# Mutating a nanobody against a glyoxalase

The target is a glyoxalase from the Bacteroidota/Chlorobiota group.

Target sequence: MDKKDNTSEVTGIGGVFFTSSNPNKLKEWYTKNLGLDLDEHGIQFRFREHDDPDKEGIIQWSIFSENSDYFAPSNSGFMINYRVQNIETLVESLREKGVQIVDSIQSYPYGKFVHVLDSDNNKIELWEPPTSF

Starting nanobody, numbered sequentially along the chain: QVQLQESGGGLVQAGGSLRLSCAGSGRSFDDYAIAWFRQAPGKEREFVSSILFPSGFTVYRDSVKGRFTIARDNAANAVYLQMNSLKPEDTAVYYCAAQRPDSGKVYWGQGTQVTVSS

A model of the two together, with the target as the first chain:
């Protein structure tokens, strides 16, 4: 059976998030040593989509305070945001496979979100961006 | 607890500009989304703009794209909504909201009045 546009799947990375005990010092390290042009909380890496090169996407690279509980219940200091399509179908499939889903799908004008744990208890953010808005 | 305070509203002529501010107090408000909503008399509250922290992703209601800009001011620990080319239909009470996509909880400010005269 051919895969097609109706498949629920990860379509890319939307963000890379990690914690720091000293965000300012870490930002200085990346600026000085890798030349990243950081704002207060990170940088957006821009790309163009292969099938529509006029369409621009972003990958957010961000530093969180270690005091943030956004990574809970994971004890890991990082979280990947994956862009997805058909998030409801994906979550149904993950539930059937016994994946630990730590919240419910929340819908906002800026997209739909749900969080799951991988087999090492890393928290993953699944994000379906809005089609228009 | 997160407490939000809007400021910067007022009376302005059509075509003018205002800058709204949303400042947090209390615990850390490294909230995961800061959004602006507005409500005109007799109408339902409607979304205006948001910034997803930490991703930095911004979203605008179509009717304000190109006129409004949402941005974070790290020095003031605040989020701003710069409103240019204001129209009478922008008249409303503007509310900021702090949201986190994993909990569904929304913390609202008290609102600030924006009145645009023709």
């Amino acid at each position: 059976m051919d895969k097609k546009d109706n498949t629920s799947e990860v379509t890319g990375i939307g963000g890379v998030f990690f914690t720091s005990s000293n965000p300012n010092k870490l930002k200085e390290w990346y600026t000085k040593n890798l030349g990243l042009d950081l704002d207060e909380h990170g940088i957006q890496f821009r790309f163009r989509e292969h099938d529509d090169p006029d369409k621009e996407g972003i990958i957010q690279w961000s530093i969180f305070s270690e005091n943030s509980d956004y990574f809970a219940p994971s004890n890991s200091g990082f979280m990947i945001n994956y862009r997805v399509q058909n998030i409801e179908t994906l979550v149904e499939s993950l539930r059937e496979k016994g994946v630990q889903i730590v919240d419910s799908i929340q819908s906002y004008p800026y997209g739909k979100f749900v969080h799951v744990l991988d087999s090492d208890n890393n928290k993953i953010e699944l994000w379906e961006p809005p089609t228009s808005f | 607890q997160v407490q939000l305070q809007e400021s910067g509203g007022g009376l302005v002529q059509a075509g003018g500009s205002l800058r709204l501010s949303c400042a947090g107090s209390g615990r850390s408000f490294d909230d995961y989304a800061i959004a602006w909503f507005r409500q005109a008399p007799g109408k339902e509250r409607e979304f205006v703009s948001s910034i997803l922290f930490p991703s930095g992703f911004t979203v605008y209601r179509d009717s304000v794209k190109g006129r409004f800009t949402i941005a974070r001011d790290n020095a003031a620990n605040a989020v701003y909504l710069q409103m240019n080319s204001l129209k009478p239909e922008d008249t409303a009470v503007y509310y900021c909201a702090a949201q986190r996509p994993d909990s569904g909880k929304v913390y609202w400010g008290q609102g600030t009045q924006v009145t645009v005269s023709s």

All structures and binding effects here are computed estimates that await experimental confirmation.

## Round 1: P101F

Binding under P101F is predicted to be impaired. In the incumbent, the best design so far, CDR3 residue P101 rests against target Y70, Y108 and F113. The mutant cannot be placed reliably. Phenylalanine might seem suited to these aromatics, but proline's compact, backbone-restraining ring may matter more.

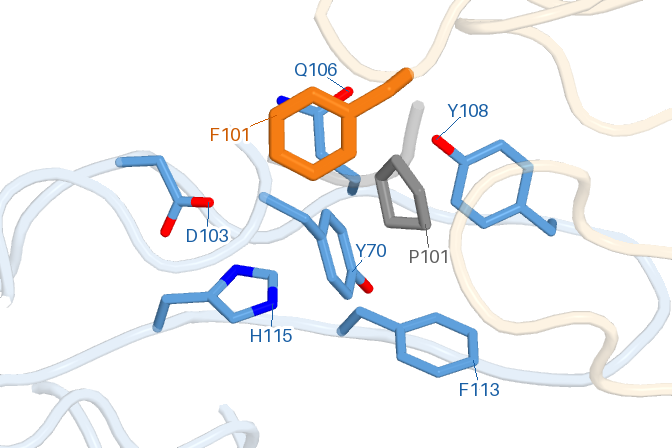
P101F near target Y70, Y108 and F113, with the old side chain gray, the new one orange and target residues blue. Only one of the repeated predictions is pictured each time, with dashes for its possible hydrogen bonds; the text counts only contacts that most of the models share.

## Round 2: G56R+P101L

Relative to the incumbent, G56R+P101L makes a poorer predicted binder. G56, in CDR2, only grazes target Q44 and Q60. The pair adds a long, charged side chain there and again removes the CDR3 proline. With the resulting pose uncertain, neither change can be singled out.

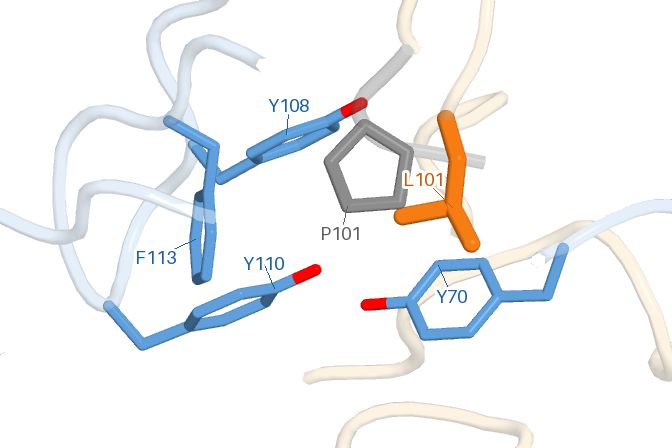
P101L with target Y70, Y108, Y110 and F113.

## Round 3: S50T+L52I+V59P

Following S50T+L52I+V59P, the target is expected to be bound less well. All three CDR2 positions meet target Y110, S50 only faintly, and V59 also touches target F133. No dependable pose emerges. Added β-branching and a proline could distort this surface.

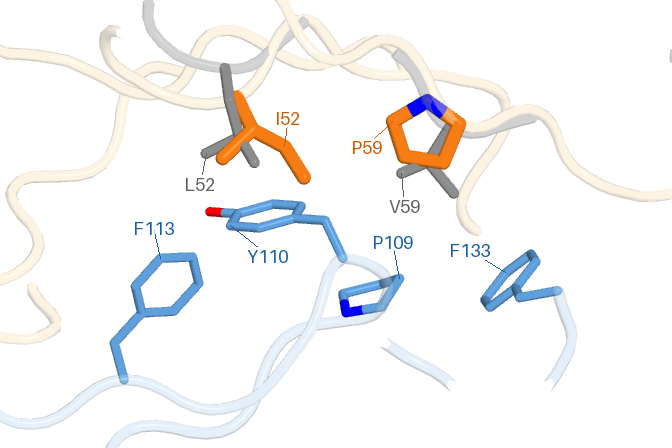
V59P and L52I overlaid on the earlier pose, near target P109, Y110 and F133.

## Round 4: Y32F+R100F

Under Y32F+R100F, the modelled interaction is disfavoured. Y32 in CDR1 and R100 in CDR3 both lie against target Y70, and R100 forms a salt bridge with target D69. Phenylalanine cannot supply that charge, a plausible cost, though the mutant's placement is unresolved.

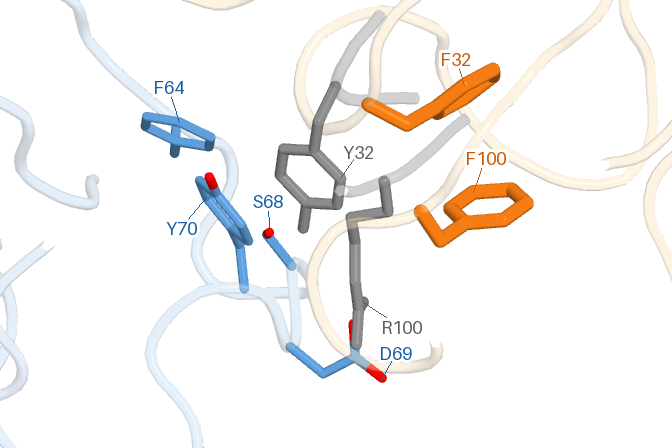
Y32F and R100F overlaid on the earlier pose, near target D69 and Y70.

## Round 5: L52R+G56A

Predicted binding under L52R+G56A is impaired. Arginine puts a charge where leucine meets the ring of target Y110, while alanine restricts the flexible backbone at binder position 56. Either could be unwelcome, and there is no trustworthy pose to distinguish them.

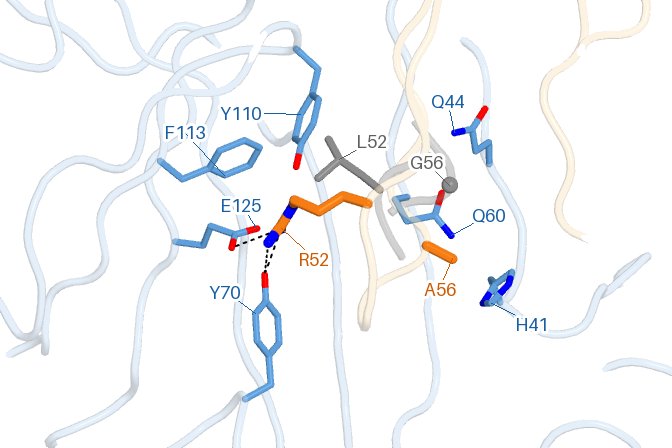
L52R and G56A with target Q44, Q60 and Y110.

## Round 6: A33T+F53W+S55L

A33T+F53W+S55L makes the nanobody a better predicted binder. In CDR2, S55 merely brushes target Q44 and Q60, whereas L55 packs against target F17, F113 and W127 and hydrogen-bonds to target Q44 through its backbone. W53 keeps target H41 and adds E40, while T33, in CDR1, stays on target Y110.

The pose shifts: binder Y32 leaves target Y70, binder I51 reaches target H41, and binder D31 hydrogen-bonds to target S68, close to the like charge of D69. Burying leucine among aromatics is an attractive explanation, but the mutations share the credit. All three carry forward.

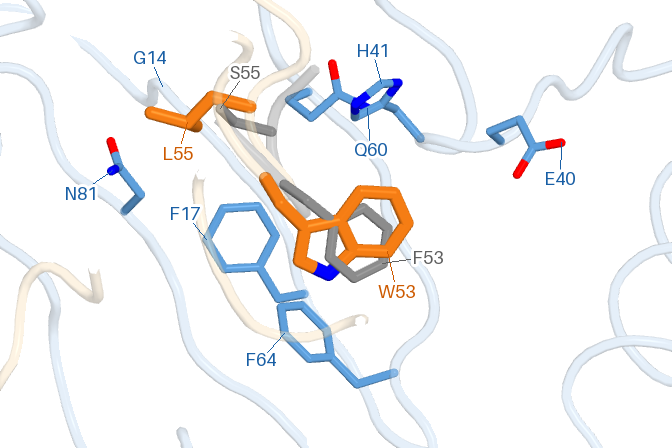
S55L and F53W with target F17, E40, H41 and N81.

## Round 7: R100S+P101L

Following R100S+P101L, the target is expected to be bound far worse than by the new incumbent. Serine cannot reproduce arginine's salt bridge to target D69, and leucine replaces the proline against target Y70 and F113. The model finds no convincing placement, so these remain suspected causes.

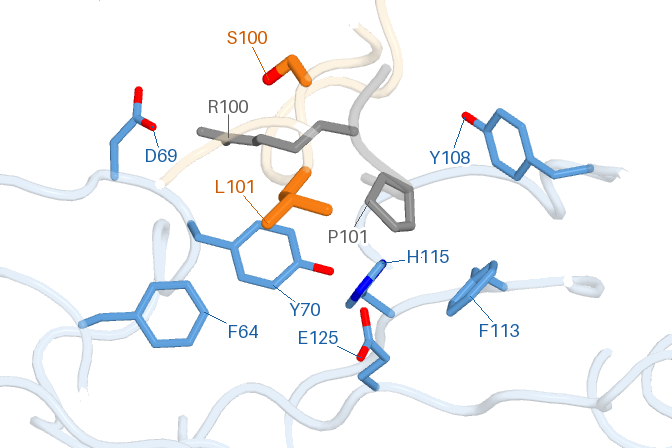
P101L and R100S overlaid on the earlier pose, near target D69, Y70 and F113.

## Round 8: D31N+W53L+Q99I

Under D31N+W53L+Q99I, the computed interaction is strongly disfavoured. The mutations neutralize the partner of target S68, shrink the side chain against target E40 and H41, and remove the CDR3 amide that hydrogen-bonds to target Y110. The pose is too uncertain to apportion the loss.

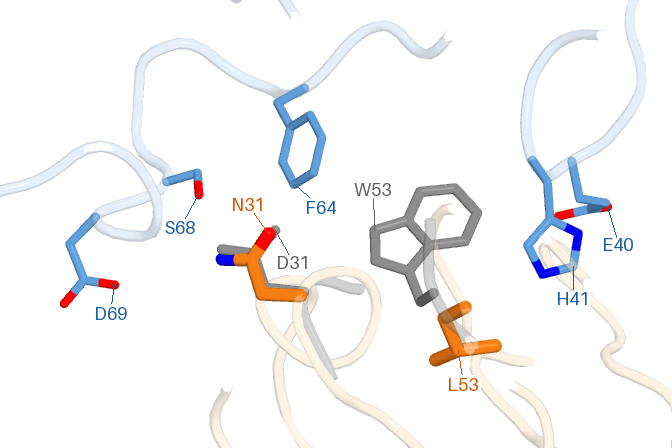
D31N and W53L overlaid on the earlier pose, near target E40, H41 and S68.

## Round 9: P54Y

Binding under P54Y is predicted to improve. In CDR2, P54 packs against target F17, S62 and F64, with backbone hydrogen bonds to Q60 and S62. Tyrosine keeps F17, F64 and the S62 bond, and extends to target Y70 and E125, hydrogen-bonding to both. Nearby, binder G56 gains backbone bonds to target Q44 and Q60, and binder L52 reaches target F113, although binder I51 leaves target H41.

A ring with a polar tip seems well matched to an aromatic pocket containing polar partners. P54Y joins the incumbent.

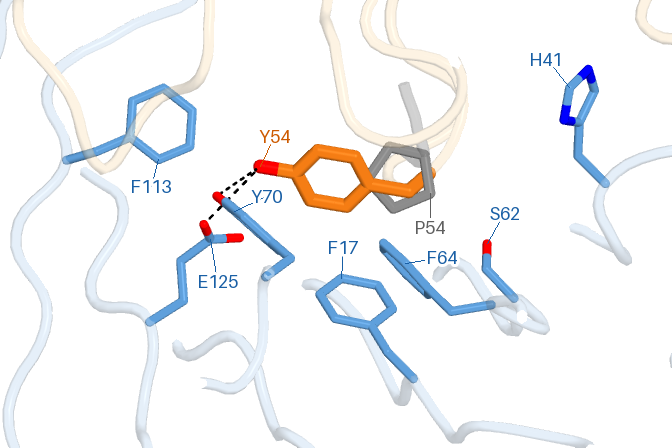
P54Y with target F17, S62, F64, Y70 and E125.

## Round 10: D31S

D31S makes a poorer predicted binder than the incumbent. Serine relieves the like-charge approach to target D69 and touches target Y70, but gives up the hydrogen bond to target S68. Binder W53, G56 and N74 also lose contacts, and new hydrogen bonds to target Y108 and Y110 evidently do not compensate.

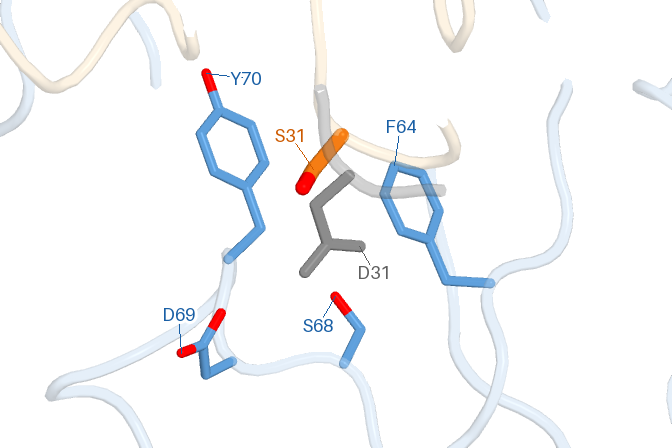
D31S with target S68, D69 and Y70.

## Round 11: D31T

Following D31T, the target is again expected to be bound less well. Threonine touches target S68 without hydrogen-bonding to it, and binder G56 loses its bond to target Q60. Together, the two single mutants suggest that aspartate's hydrogen bond is worth the nearby repulsion.

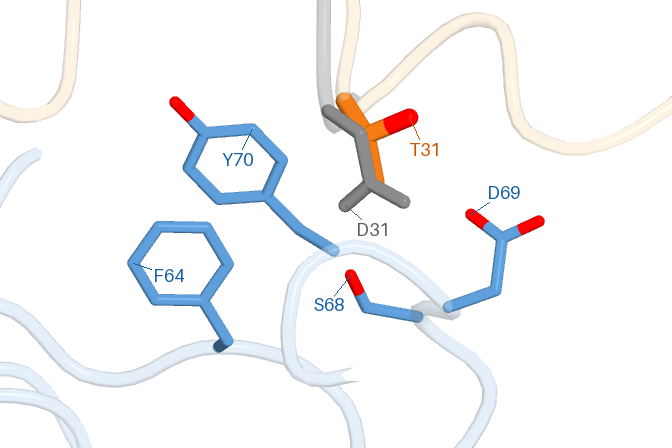
D31T with target S68 and D69.

## Round 12: Y54I+P101T+D102E

Under Y54I+P101T+D102E, the modelled interaction is heavily disfavoured. Isoleucine lacks the hydroxyl that reaches target Y70 and E125, threonine replaces the CDR3 proline, and glutamate lengthens the acid paired with target K123. Each might contribute, but no reliable complex is obtained.

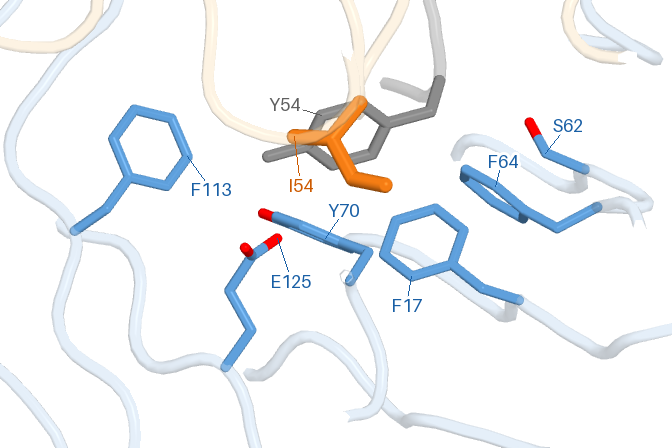
Y54I with target F17, F64, Y70 and E125.

## Round 13: S50E+Y54L

Predicted binding under S50E+Y54L is severely impaired. Glutamate brings charge and bulk to the small residue against target Y110, while leucine offers neither tyrosine's ring nor its hydroxyl. The binding geometry is undetermined, leaving both under suspicion.

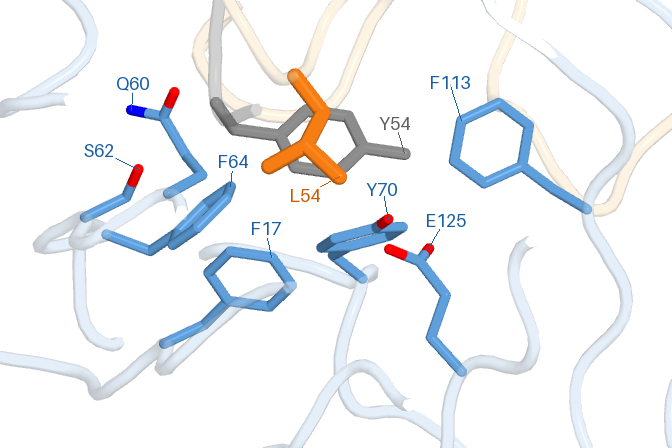
Y54L with target F17, F64, Y70 and E125.

## Round 14: D30S+I51Y

D30S+I51Y makes a better predicted binder than the incumbent. Position 30, in CDR1, has no persistent target contact before or after. Position 51, in CDR2, goes from none to a glancing touch on target D39 and H41. These contacts do not explain the gain. Both mutations are kept.

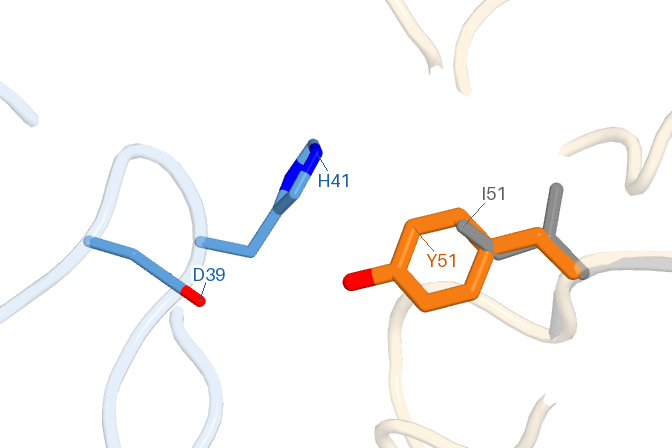
I51Y with target D39 and H41.

## Round 15: L55I+D102E

Following L55I+D102E, the target is expected to be bound much less well. I55 retains leucine's target partners, F17, N81, F113 and W127. E102 stays on target Y70 but loses H115 and the salt bridge to K123, while binder P101 gains a backbone bond to target Y108. The broken ion pair is the likelier cause, since matching charge does not guarantee matching geometry, but a poorer isoleucine fit remains possible.

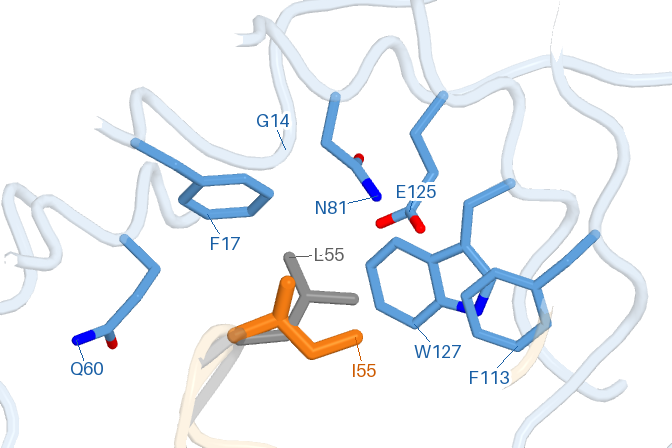
L55I with target F17, N81, F113 and W127.

## Round 16: Y54F+R100I

Under Y54F+R100I, the computed interaction is strongly disfavoured. F54 keeps most of tyrosine's packing but loses the hydrogen bonds to target Y70 and E125. I100 still touches target Y70, without the D69 salt bridge or the backbone bond to Y108. Binder D31 also moves from target S68 toward F64 and S65. Packing alone appears insufficient, though the two mutations cannot be weighed separately.

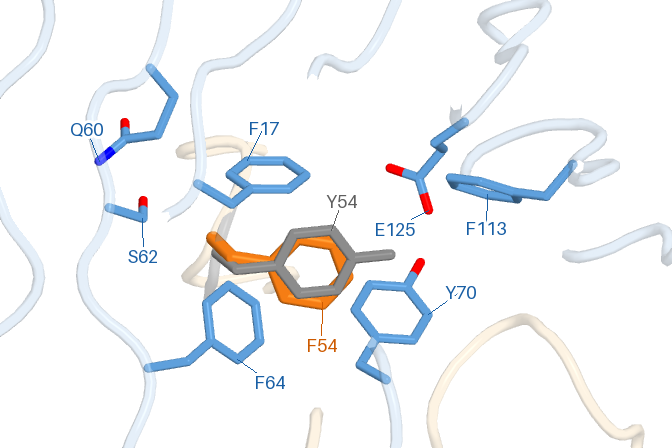
Y54F with target F17, F64, Y70 and E125.

## Round 17: D31L+F57Q

Binding under D31L+F57Q is predicted to weaken. L31 lies against target F64 and S68 but lacks aspartate's hydrogen bond. In CDR2, F57 spans target Y110, W127, P130 and F133, whereas glutamine keeps only W127, probably a poor exchange on so nonpolar a patch. Binder Q99 also loses its bond to target Y110.

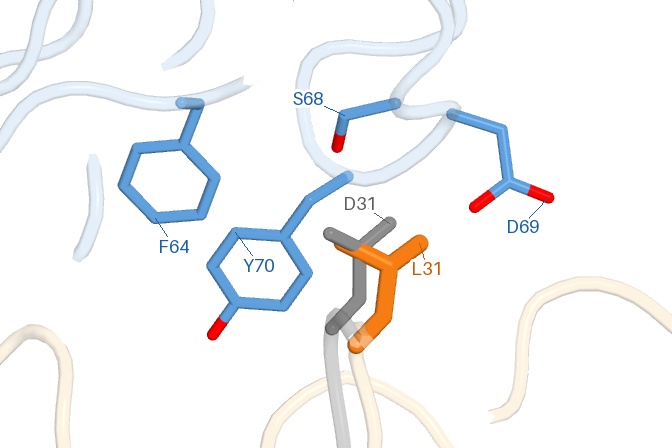
D31L with target F64, S68 and D69.

## Round 18: S50Y+P101I

S50Y+P101I makes a poorer predicted binder than the incumbent. Y50 adds target P109 to its Y110 contact. I101 keeps target F113 and trades Y70 for Y108 and Y110. Meanwhile, binder L52 loses target F113 and binder F57 loses target P130. The larger side chains may gain their contacts by displacing useful ones.

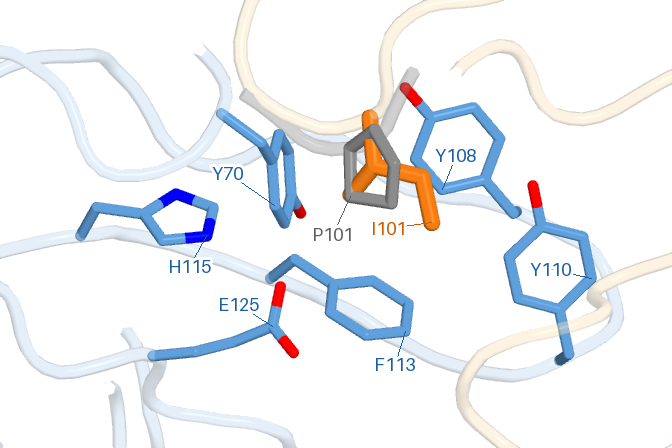
P101I with target Y70, Y108, Y110 and F113.

## What the predictions favour

The best design is the round 14 incumbent, D30S+A33T+I51Y+F53W+P54Y+S55L. It has a confidently modelled interface and is predicted to bind far better than the starting nanobody.

Final sequence: QVQLQESGGGLVQAGGSLRLSCAGSGRSFSDYTIAWFRQAPGKEREFVSSYLWYLGFTVYRDSVKGRFTIARDNAANAVYLQMNSLKPEDTAVYYCAAQRPDSGKVYWGQGTQVTVSS

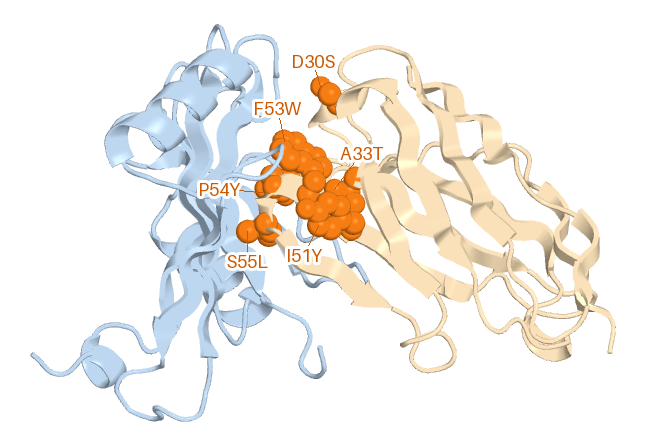
The final complex, with the target pale blue, the binder pale orange and side chains that differ from the start as orange spheres.

The predictions favour a CDR2 that covers the target's aromatic surface. The clearest preference is tyrosine at binder position 54, its ring against target F17 and F64 and its hydroxyl reaching Y70 and E125. Around it, the best design places leucine at 55 among target F17, F113 and W127, tryptophan at 53 against target H41 and F64, and phenylalanine at 57 across target Y110, W127, P130 and F133. Binder S50 and L52 also meet target Y110, and G56 hydrogen-bonds through its backbone.

In CDR3, the predictions favour proline at 101, flanked by R100 pairing with target D69 and D102 pairing with target K123, with Q99 bonded to target Y110. In CDR1, they favour D31 bonded to target S68, despite the neighbouring acid.

Avoid replacing binder P101 or D31, the only positions where single mutations lower predicted binding. With less certainty, because the evidence comes from combinations, avoid removing the hydroxyl at 54 or the charge at 100, lengthening the acid at 102, or enlarging positions 50 and 56.